The target is an FG-GAP repeat domain-containing protein from Nonomuraea.

Target sequence: MTASATPDFNADGIGDIFSAATGTLTVWHGEGGNTFGPATAIGPGWTAFSRPIAGDFNGDGISDLLAVQKDTSTLYVWNGRGADNFTTATELGPGWEPYAGTLMSLGDVNNDGHTDIAATRDGTLYIWNGKGANKFSSAIPIGTGWTPHF

Starting binder: QNIYEFAEEQLNAFKKEQGISSSIRFELEEISRKKLKSGKALIEFKFRNLKTGKYYNLPVLIPLKKYESLQ

This is the structural model for those sequences.
Amino acid sequence: MTASATPDFNADGIGDIFSAATGTLTVWHGEGGNTFGPATAIGPGWTAFSRPIAGDFNGDGISDLLAVQKDTSTLYVWNGRGADNFTTATELGPGWEPYAGTLMSLGDVNNDGHTDIAATRDGTLYIWNGKGANKFSSAIPIGTGWTPHF
Amino acid sequence: QNIYEFAEEQLNAFKKEQGISSSIRFELEEISRKKLKSGKALIEFKFRNLKTGKYYNLPVLIPLKKYESLQ
């Protein structure tokens, strides 16, 4: 069993904390024992995007980031390369604005070995199953009544 | 203004925000450019701090007019 915390941006096997709330994507690396290293900035410019979520979306074992570009409703991925190194953004597709506020990373919820994501829209929870290689299924409606919880 | 001068402006602003000395050299590793249907462009600069080896991603959203004026 090799469960590891997500996210892990420096690929050391210990979960990290991250935030883009200031407009600058910042990481605090886990050190084990519930301690974290100093704030490490990855870069500014995040006010143009929704709150990023983390997971291994291309299947290489290194945490990636997803966020929705606010002006175009387009989902983008930055693939992690370890050591807080990321690719530039790769476009995944439009139509994500209704989901951007509730987007979440689930880990593997259909037991296919790929990280899945979810969000709500108009009270309905949707899942997109990851397929590796930065690809996802179409939206799968799970049920209604989710608005009070998101 | 050319794209490299614009990149340097973004880097210098970031260094100031982070308290990184202006004398620390960075290398521009990559430029990614995307025109958006919204009438804006998304430019992303990847930099490497040559003293620490750390990488940084600087996505910048600008009006399309400004994007088209960059060389």

None of these binders has been made or tested, so every structure and outcome here is computed rather than measured.

## Trial 1: Ser32Ala

Ser32, on the binder's first strand, rests against the target's Thr88. When Ser32Ala is introduced, the predicted complex is tighter, and this variant becomes the running best. Alanine keeps the same contact. The serine hydroxyl had no hydrogen-bond partner on the target, so a plain methyl group probably suits the spot better.

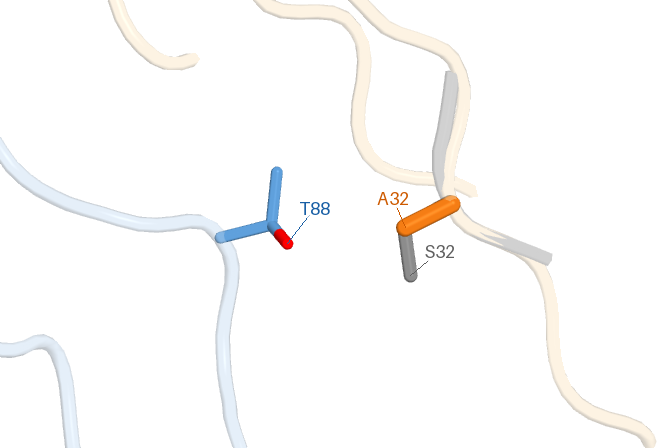
Ser32Ala beside the target's Thr88, with the old side chain in gray, the new one in orange and target residues in blue. Here and below, any dashes link polar atoms that lie close in one sampled model; some don't hold up in repeat predictions, and the text doesn't count them.

## Trial 2: Leu61Gln

Leu61, on the binder's third strand, touches the target's Ala48. Leu61Gln is likely a wash, so leucine stays. Glutamine still meets Ala48 and adds hydrogen bonds to the target's Gln69 and Asp71, but these may only repay the cost of pulling polar groups away from water.

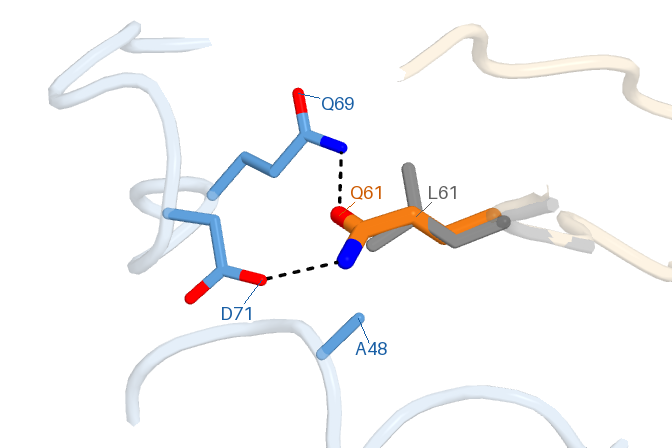
Leu61Gln with the target's Ala48, Gln69 and Asp71.

## Trial 3: Glu17Met

In the binder's first helix, Glu17 hydrogen-bonds to the target's Thr24. With Glu17Met in place, predicted binding is weaker than for the running best. Methionine only grazes Thr24, and the binder's Leu61 loses touch with the target's Ala48. The likely problem is that a greasy side chain cannot replace the bond to the threonine.

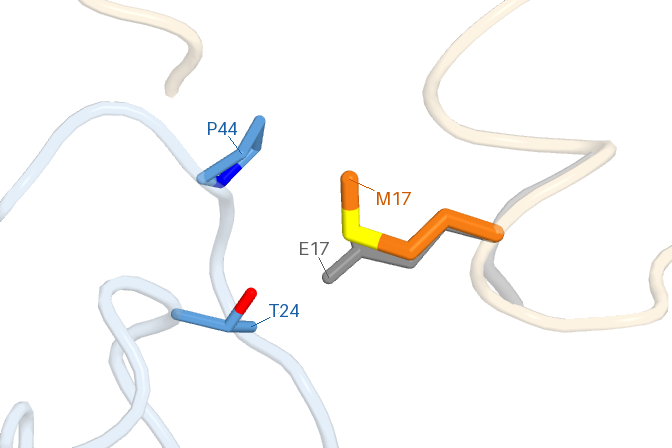
Glu17Met with the target's Thr24 and Pro44.

## Trial 4: Tyr56Met

The binder's Tyr56, on the third strand, lies against the target's Ala41 and Ile42. For the Tyr56Met variant, the computed affinity declines sharply. Methionine settles along the target's Ile42, Gly43 and Pro44 instead. Elsewhere, the binder's Phe14 leaves the target's Ala41, Glu17 loses its bond to Thr24, and Asn57 loses its backbone pairing with Ile42. The rigid ring may be bracing this whole side of the interface.

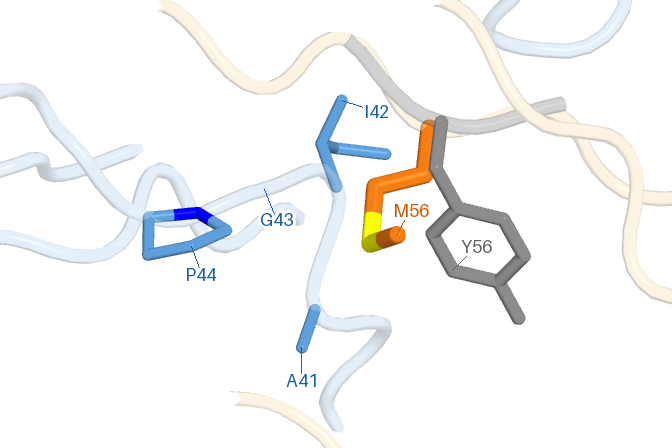
Tyr56Met along the target's Ala41, Ile42, Gly43 and Pro44.

## Trial 5: Glu44Lys

Glu44, on the binder's second strand, hydrogen-bonds to the target's Trp78 and the backbone of Ala89 while leaning on Thr88. When Glu44Lys is introduced, the modelled complex is far weaker. The variant cannot be placed reliably on the target, so its contacts are unknown. A carboxylate accepts hydrogen bonds from indole and backbone NH groups, whereas lysine is a donor, so the swap plausibly removes an anchor.

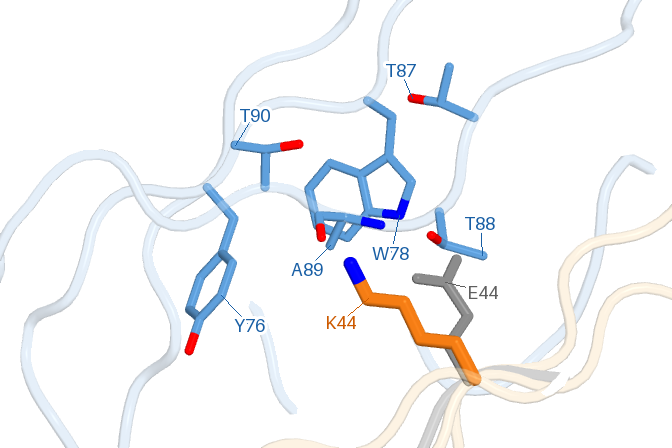
Glu44Lys laid onto the running best's pose, with the target's Tyr76, Trp78, Thr87, Thr88, Ala89 and Thr90.

## Trial 6: Gln18Thr

Gln18 reaches from the binder's first helix to the target's Ala41. Gln18Thr is likely a major setback. Threonine hardly reaches Ala41, probably because it is too short. Its branching close to the backbone also tends to suit helices poorly, which could add to the cost.

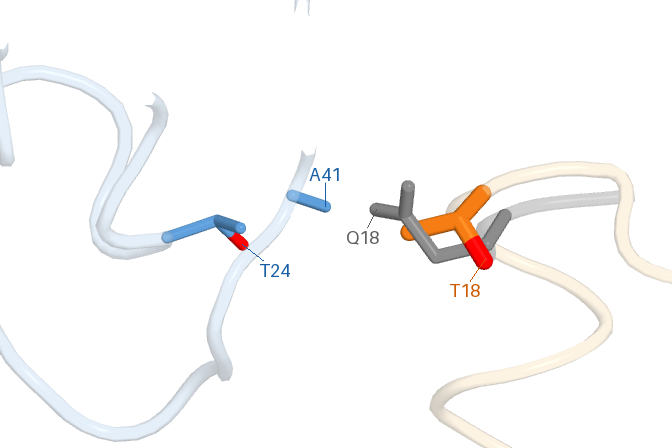
Gln18Thr near the target's Thr24 and Ala41.

## Trial 7: Asn57Gln

On the binder's third strand, Asn57 pairs backbone to backbone with the target's Ile42 and hydrogen-bonds to the backbone of Thr87. With Asn57Gln in place, binding is predicted to be much weaker than for the running best.

Glutamine keeps those bonds, and the binder's Glu44 gains packing against the target's Ala89. However, the binder's Glu17 and Glu30 lose their hydrogen bonds to the target's Thr24 and Thr88, respectively. Making room for the extra methylene may nudge the binder out of position.

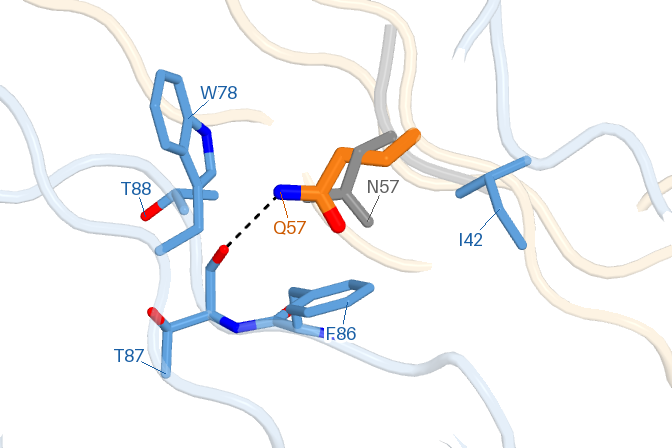
Asn57Gln with the target's Ile42, Trp78, Phe86, Thr87 and Thr88.

## Trial 8: Leu61Phe

This edit puts a ring at the binder's Leu61, next to the target's Ala48. For the Leu61Phe variant, the expected affinity drops steeply. Phenylalanine touches the target's Ala48, Phe49 and Gln69, and the binder's Lys46 picks up the target's Thr88. Meanwhile, the binder's Lys40 and Leu42 lose their packing against the target's Asp71 and Phe49. The bulkier residue seems to gain contacts by crowding out its neighbours.

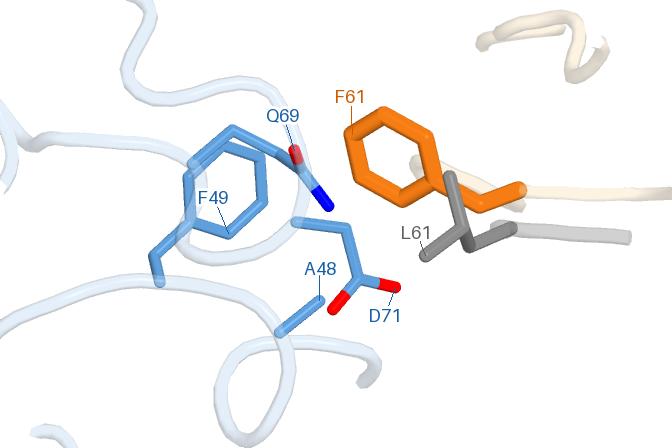
Leu61Phe among the target's Ala48, Phe49, Gln69 and Asp71.

## Trial 9: Lys34Glu

In the running best, Lys34 on the first strand lies against the target's Tyr76 and Glu91, forming a salt bridge with the latter. When Lys34Glu is introduced, the predicted complex is weaker. Glutamate hydrogen-bonds to Tyr76 but brings a negative charge close to Glu91, and the repulsion probably outweighs the new bond.

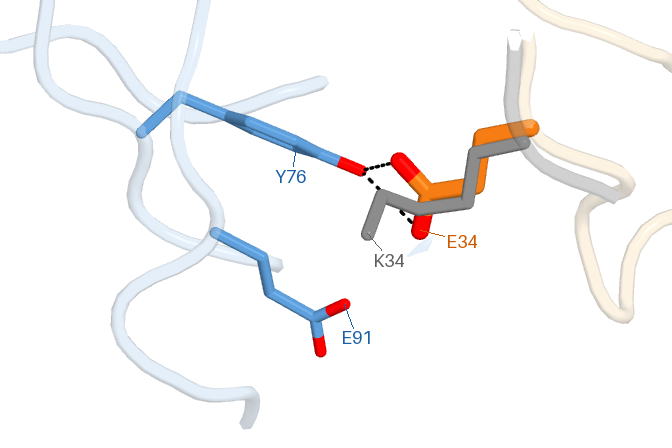
Lys34Glu with the target's Tyr76 and Glu91.

## Trial 10: Lys34Arg

The same binder lysine, beside the target's Tyr76 and Glu91, now becomes another positive residue. Lys34Arg likely makes little difference, and it is not kept. Arginine rests on Tyr76 without bridging to Glu91. This suggests that the salt bridge is dispensable, and that glutamate suffered mainly from repulsion.

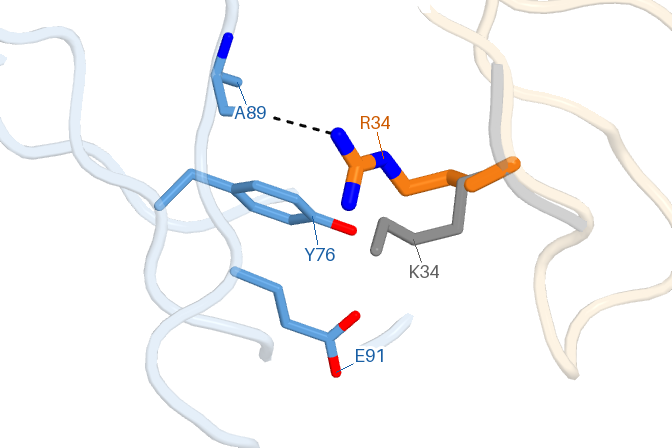
Lys34Arg with the target's Tyr76, Ala89 and Glu91.

## Trial 11: Pro59Leu

Pro59, on the binder's third strand, sits against the target's Gly45 and Phe49. With Pro59Leu in place, modelled binding is stronger, and the edit joins Ser32Ala in the running best.

Leucine keeps those contacts, reaches the target's Trp46 and forms a backbone hydrogen bond with Pro44. The binder's Asn57 also gains a bond to the backbone of the target's Phe86. Proline has no backbone NH to donate, so replacing it probably lets the strand pairing extend.

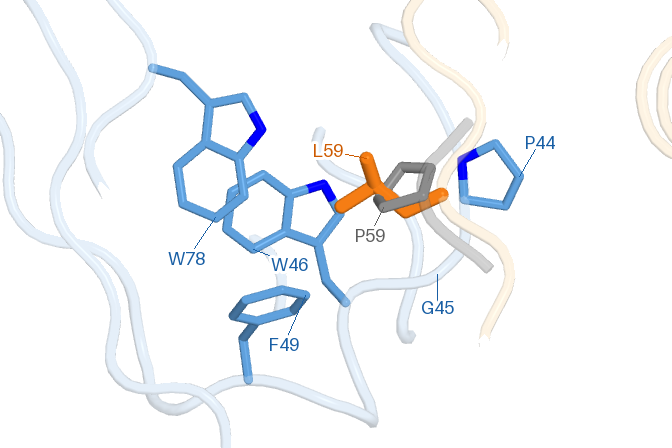
Pro59Leu with the target's Pro44, Gly45, Trp46, Phe49 and Trp78.

## Trial 12: Leu58Ile

Next door, the binder's Leu58 covers the target's Pro44. For the Leu58Ile variant, the predicted affinity holds steady, and leucine is retained. Isoleucine covers Pro44 too, while the binder's Leu59 gains contact with the target's Trp78 and Glu44 loses its packing against Ala89. Either hydrophobic shape appears adequate here.

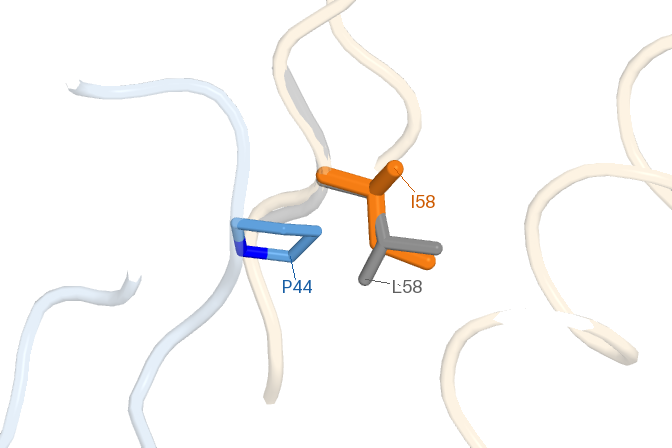
Leu58Ile beside the target's Pro44.

## Trial 13: Glu17Gln

This edit removes the charge from the binder's Glu17, the hydrogen-bond partner of the target's Thr24. When Glu17Gln is introduced, the computed complex is about as tight as before, so glutamate stays. Glutamine preserves the bond. Taken with the methionine result, this suggests that hydrogen bonding matters more here than charge.

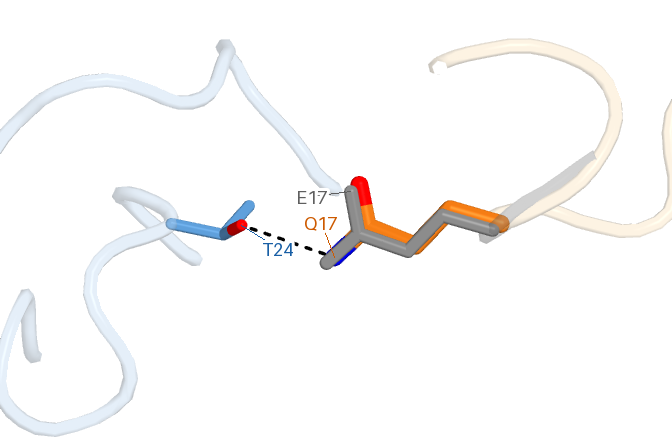
Glu17Gln beside the target's Thr24.

## Trial 14: Gln18Asn/Lys37Tyr/Leu42Ile/Lys46Arg

The binder's Gln18 touches the target's Ala41, and its loop residue Lys37 just brushes Thr72. On its second strand, Leu42 meets the target's Phe49, while Lys46 touches Thr88 and hydrogen-bonds to Asn85 and the Phe86 backbone. Gln18Asn/Lys37Tyr/Leu42Ile/Lys46Arg is likely a setback.

Tyr37 lies against the target's Thr72 and bonds to its backbone, and Ile42 adds the target's Gln69. Arg46 keeps lysine's contacts and adds the target's Thr87, but sits near its positive Arg81. Asn18 nearly loses Ala41, the binder's Glu17 lets go of Thr24, and its Glu44 stops packing against Ala89. Shortening residue 18 is a plausible cause, as with threonine, but no edit can be singled out.

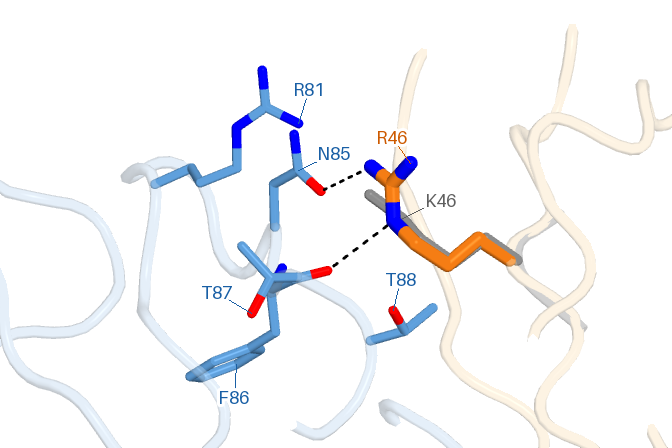
Lys46Arg with the target's Arg81, Asn85, Phe86, Thr87 and Thr88.

## Trial 15: Leu59Thr

The binder's Leu59 bonds through its backbone to the target's Pro44 and contacts Gly45, Trp46 and Phe49. With Leu59Thr in place, predicted binding is about the same as for the running best, which keeps leucine. Threonine retains the Pro44 bond but gives up the packing, and the binder's Asn57 loses its bond to the target's Phe86. The advantage over proline therefore seems to come mostly from the backbone NH.

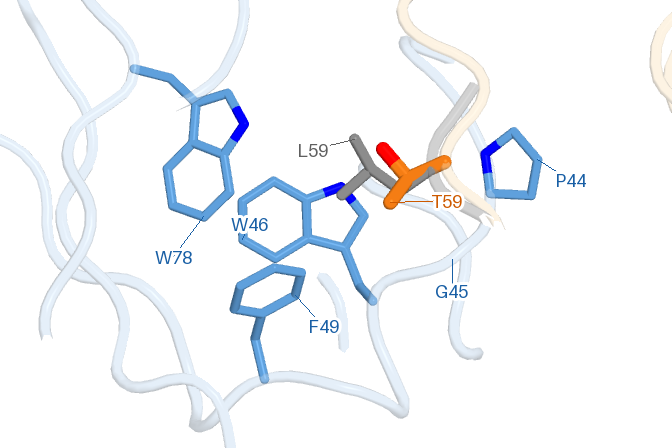
Leu59Thr with the target's Pro44, Gly45, Trp46, Phe49 and Trp78.

## Trial 16: Lys40Ile/Glu44Leu/Lys54Tyr/Leu59Ala

On the binder's second strand, Lys40 forms a salt bridge with the target's Asp71, and Glu44 bonds to Trp78 and Ala89. On its third, Lys54 skims the target's Thr40, and Leu59 engages Pro44, Gly45, Trp46 and Phe49. For the Lys40Ile/Glu44Leu/Lys54Tyr/Leu59Ala variant, the computed affinity falls a long way.

No dependable binding arrangement emerges. That echoes Glu44Lys and points toward the missing carboxylate, although the other edits may contribute.

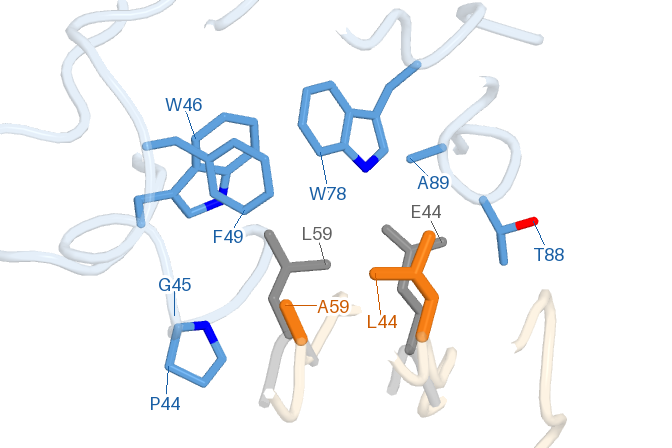
Leu59Ala and Glu44Leu laid onto the running best's pose, with the target's Pro44, Gly45, Trp46, Phe49, Trp78, Thr88 and Ala89.

## Trial 17: Glu29Val/Arg33Glu/Lys34Phe/Lys66Glu

The binder's Lys34 now touches only the target's Tyr76. Glu29 and Arg33 on the binder's first strand, and Lys66 in its second helix, make no lasting contact. When Glu29Val/Arg33Glu/Lys34Phe/Lys66Glu is introduced, the predicted complex is tighter, and all four edits enter the running best.

Phe34 lies against the target's Tyr76 and Ala89, while the other new residues stay off the interface. The binder's Leu42 and Leu59 gain the target's Tyr76 and Trp78, respectively, and Glu44 loses its packing against Ala89. A ring plausibly suits this nonpolar patch, but the other edits could help through the binder's fold or charge, so the credit stays with the group.

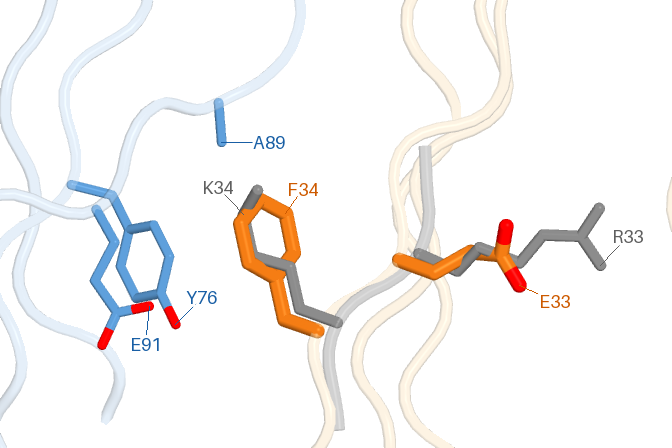
Lys34Phe and Arg33Glu with the target's Tyr76, Ala89 and Glu91.

## Trial 18: Leu59Glu

The binder's Leu59 now nestles against the target's Gly45, Trp46, Phe49 and Trp78, with its backbone bonded to Pro44. Leu59Glu is likely a step backward. Glutamate keeps all of this and adds a hydrogen bond to Trp78. The binder's Ser38 and Glu44 gain packing against the target's Asp71 and Ala89, while its Leu42 leaves Tyr76. Burying a charge among aromatic rings probably costs more than the bond returns, a penalty that neutral threonine avoids.

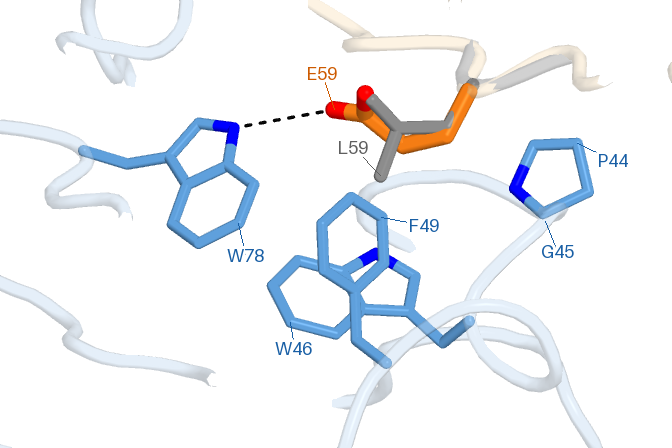
Leu59Glu with the target's Pro44, Gly45, Trp46, Phe49 and Trp78.

## Trial 19: Phe14Tyr

Phe14, in the binder's first helix, spans the target's Ala41, Gly43 and Pro44. With Phe14Tyr in place, binding is expected to be weaker than for the running best. Tyrosine holds on to Gly43 and Pro44 but loses Ala41, perhaps because the ring shifts to accommodate its hydroxyl.

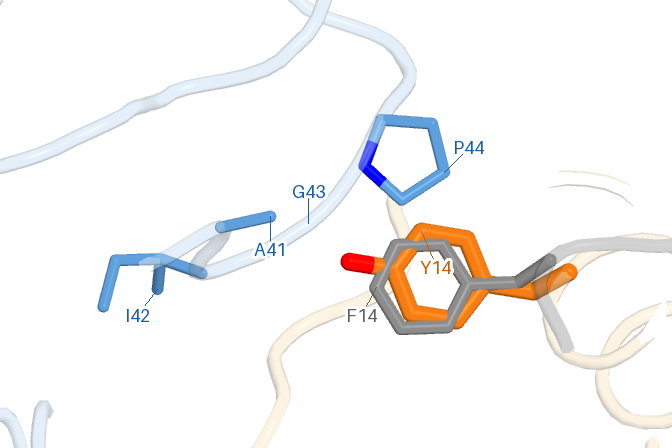
Phe14Tyr along the target's Ala41, Ile42, Gly43 and Pro44.

## The overall best

The best design carries Glu29Val/Ser32Ala/Arg33Glu/Lys34Phe/Pro59Leu/Lys66Glu. It is predicted to bind far better than the starting design, and its interface is modelled with confidence.

Final binder: QNIYEFAEEQLNAFKKEQGISSSIRFELVEIAEFKLKSGKALIEFKFRNLKTGKYYNLLVLIPLKEYESLQ

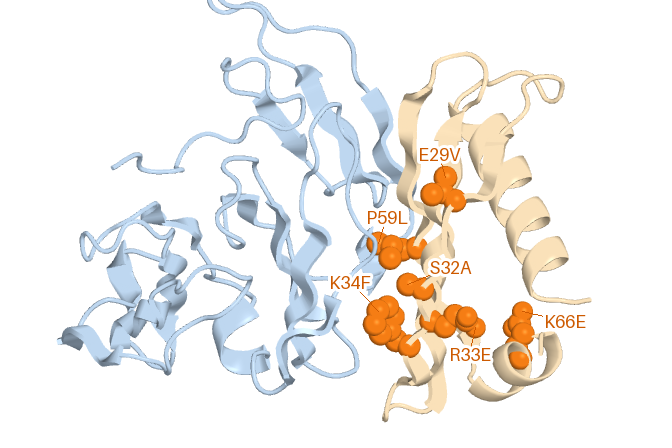
The whole final complex, with the target in pale blue, the binder in pale orange and the side chains that differ from the start as orange spheres.

## What this target wants

The predictions favor a binder whose third strand pairs with the target's backbone at Ile42 and Pro44. Along that binder strand, they prefer tyrosine at 56, asparagine at 57 and leucine or isoleucine at 58. Position 59 does best with a free backbone NH and an uncharged side chain, such as leucine or threonine.

The binder's Glu44 appears to be an anchor, accepting hydrogen bonds from the target's Trp78 and Ala89. Nearby, alanine is favored at binder position 32, and phenylalanine at 34 belongs to the best combination. The best design also keeps Lys40 paired with the target's Asp71, Leu42 against Phe49 and Tyr76, and Glu30 and Lys46 bonded to the target loop spanning Asn85 to Thr88, though none of these was edited alone. In the binder's first helix, the predictions favor phenylalanine at 14, glutamate or glutamine at 17 and glutamine at 18, even though the last two are not among the final model's contacts.

They disfavor replacing the binder's Glu44 or Tyr56, shortening Gln18, lengthening Asn57 and putting a bulky ring at 61. Also best avoided are a hydroxyl on the ring at 14, methionine at 17, proline at 59 and a negative charge at 34 or 59.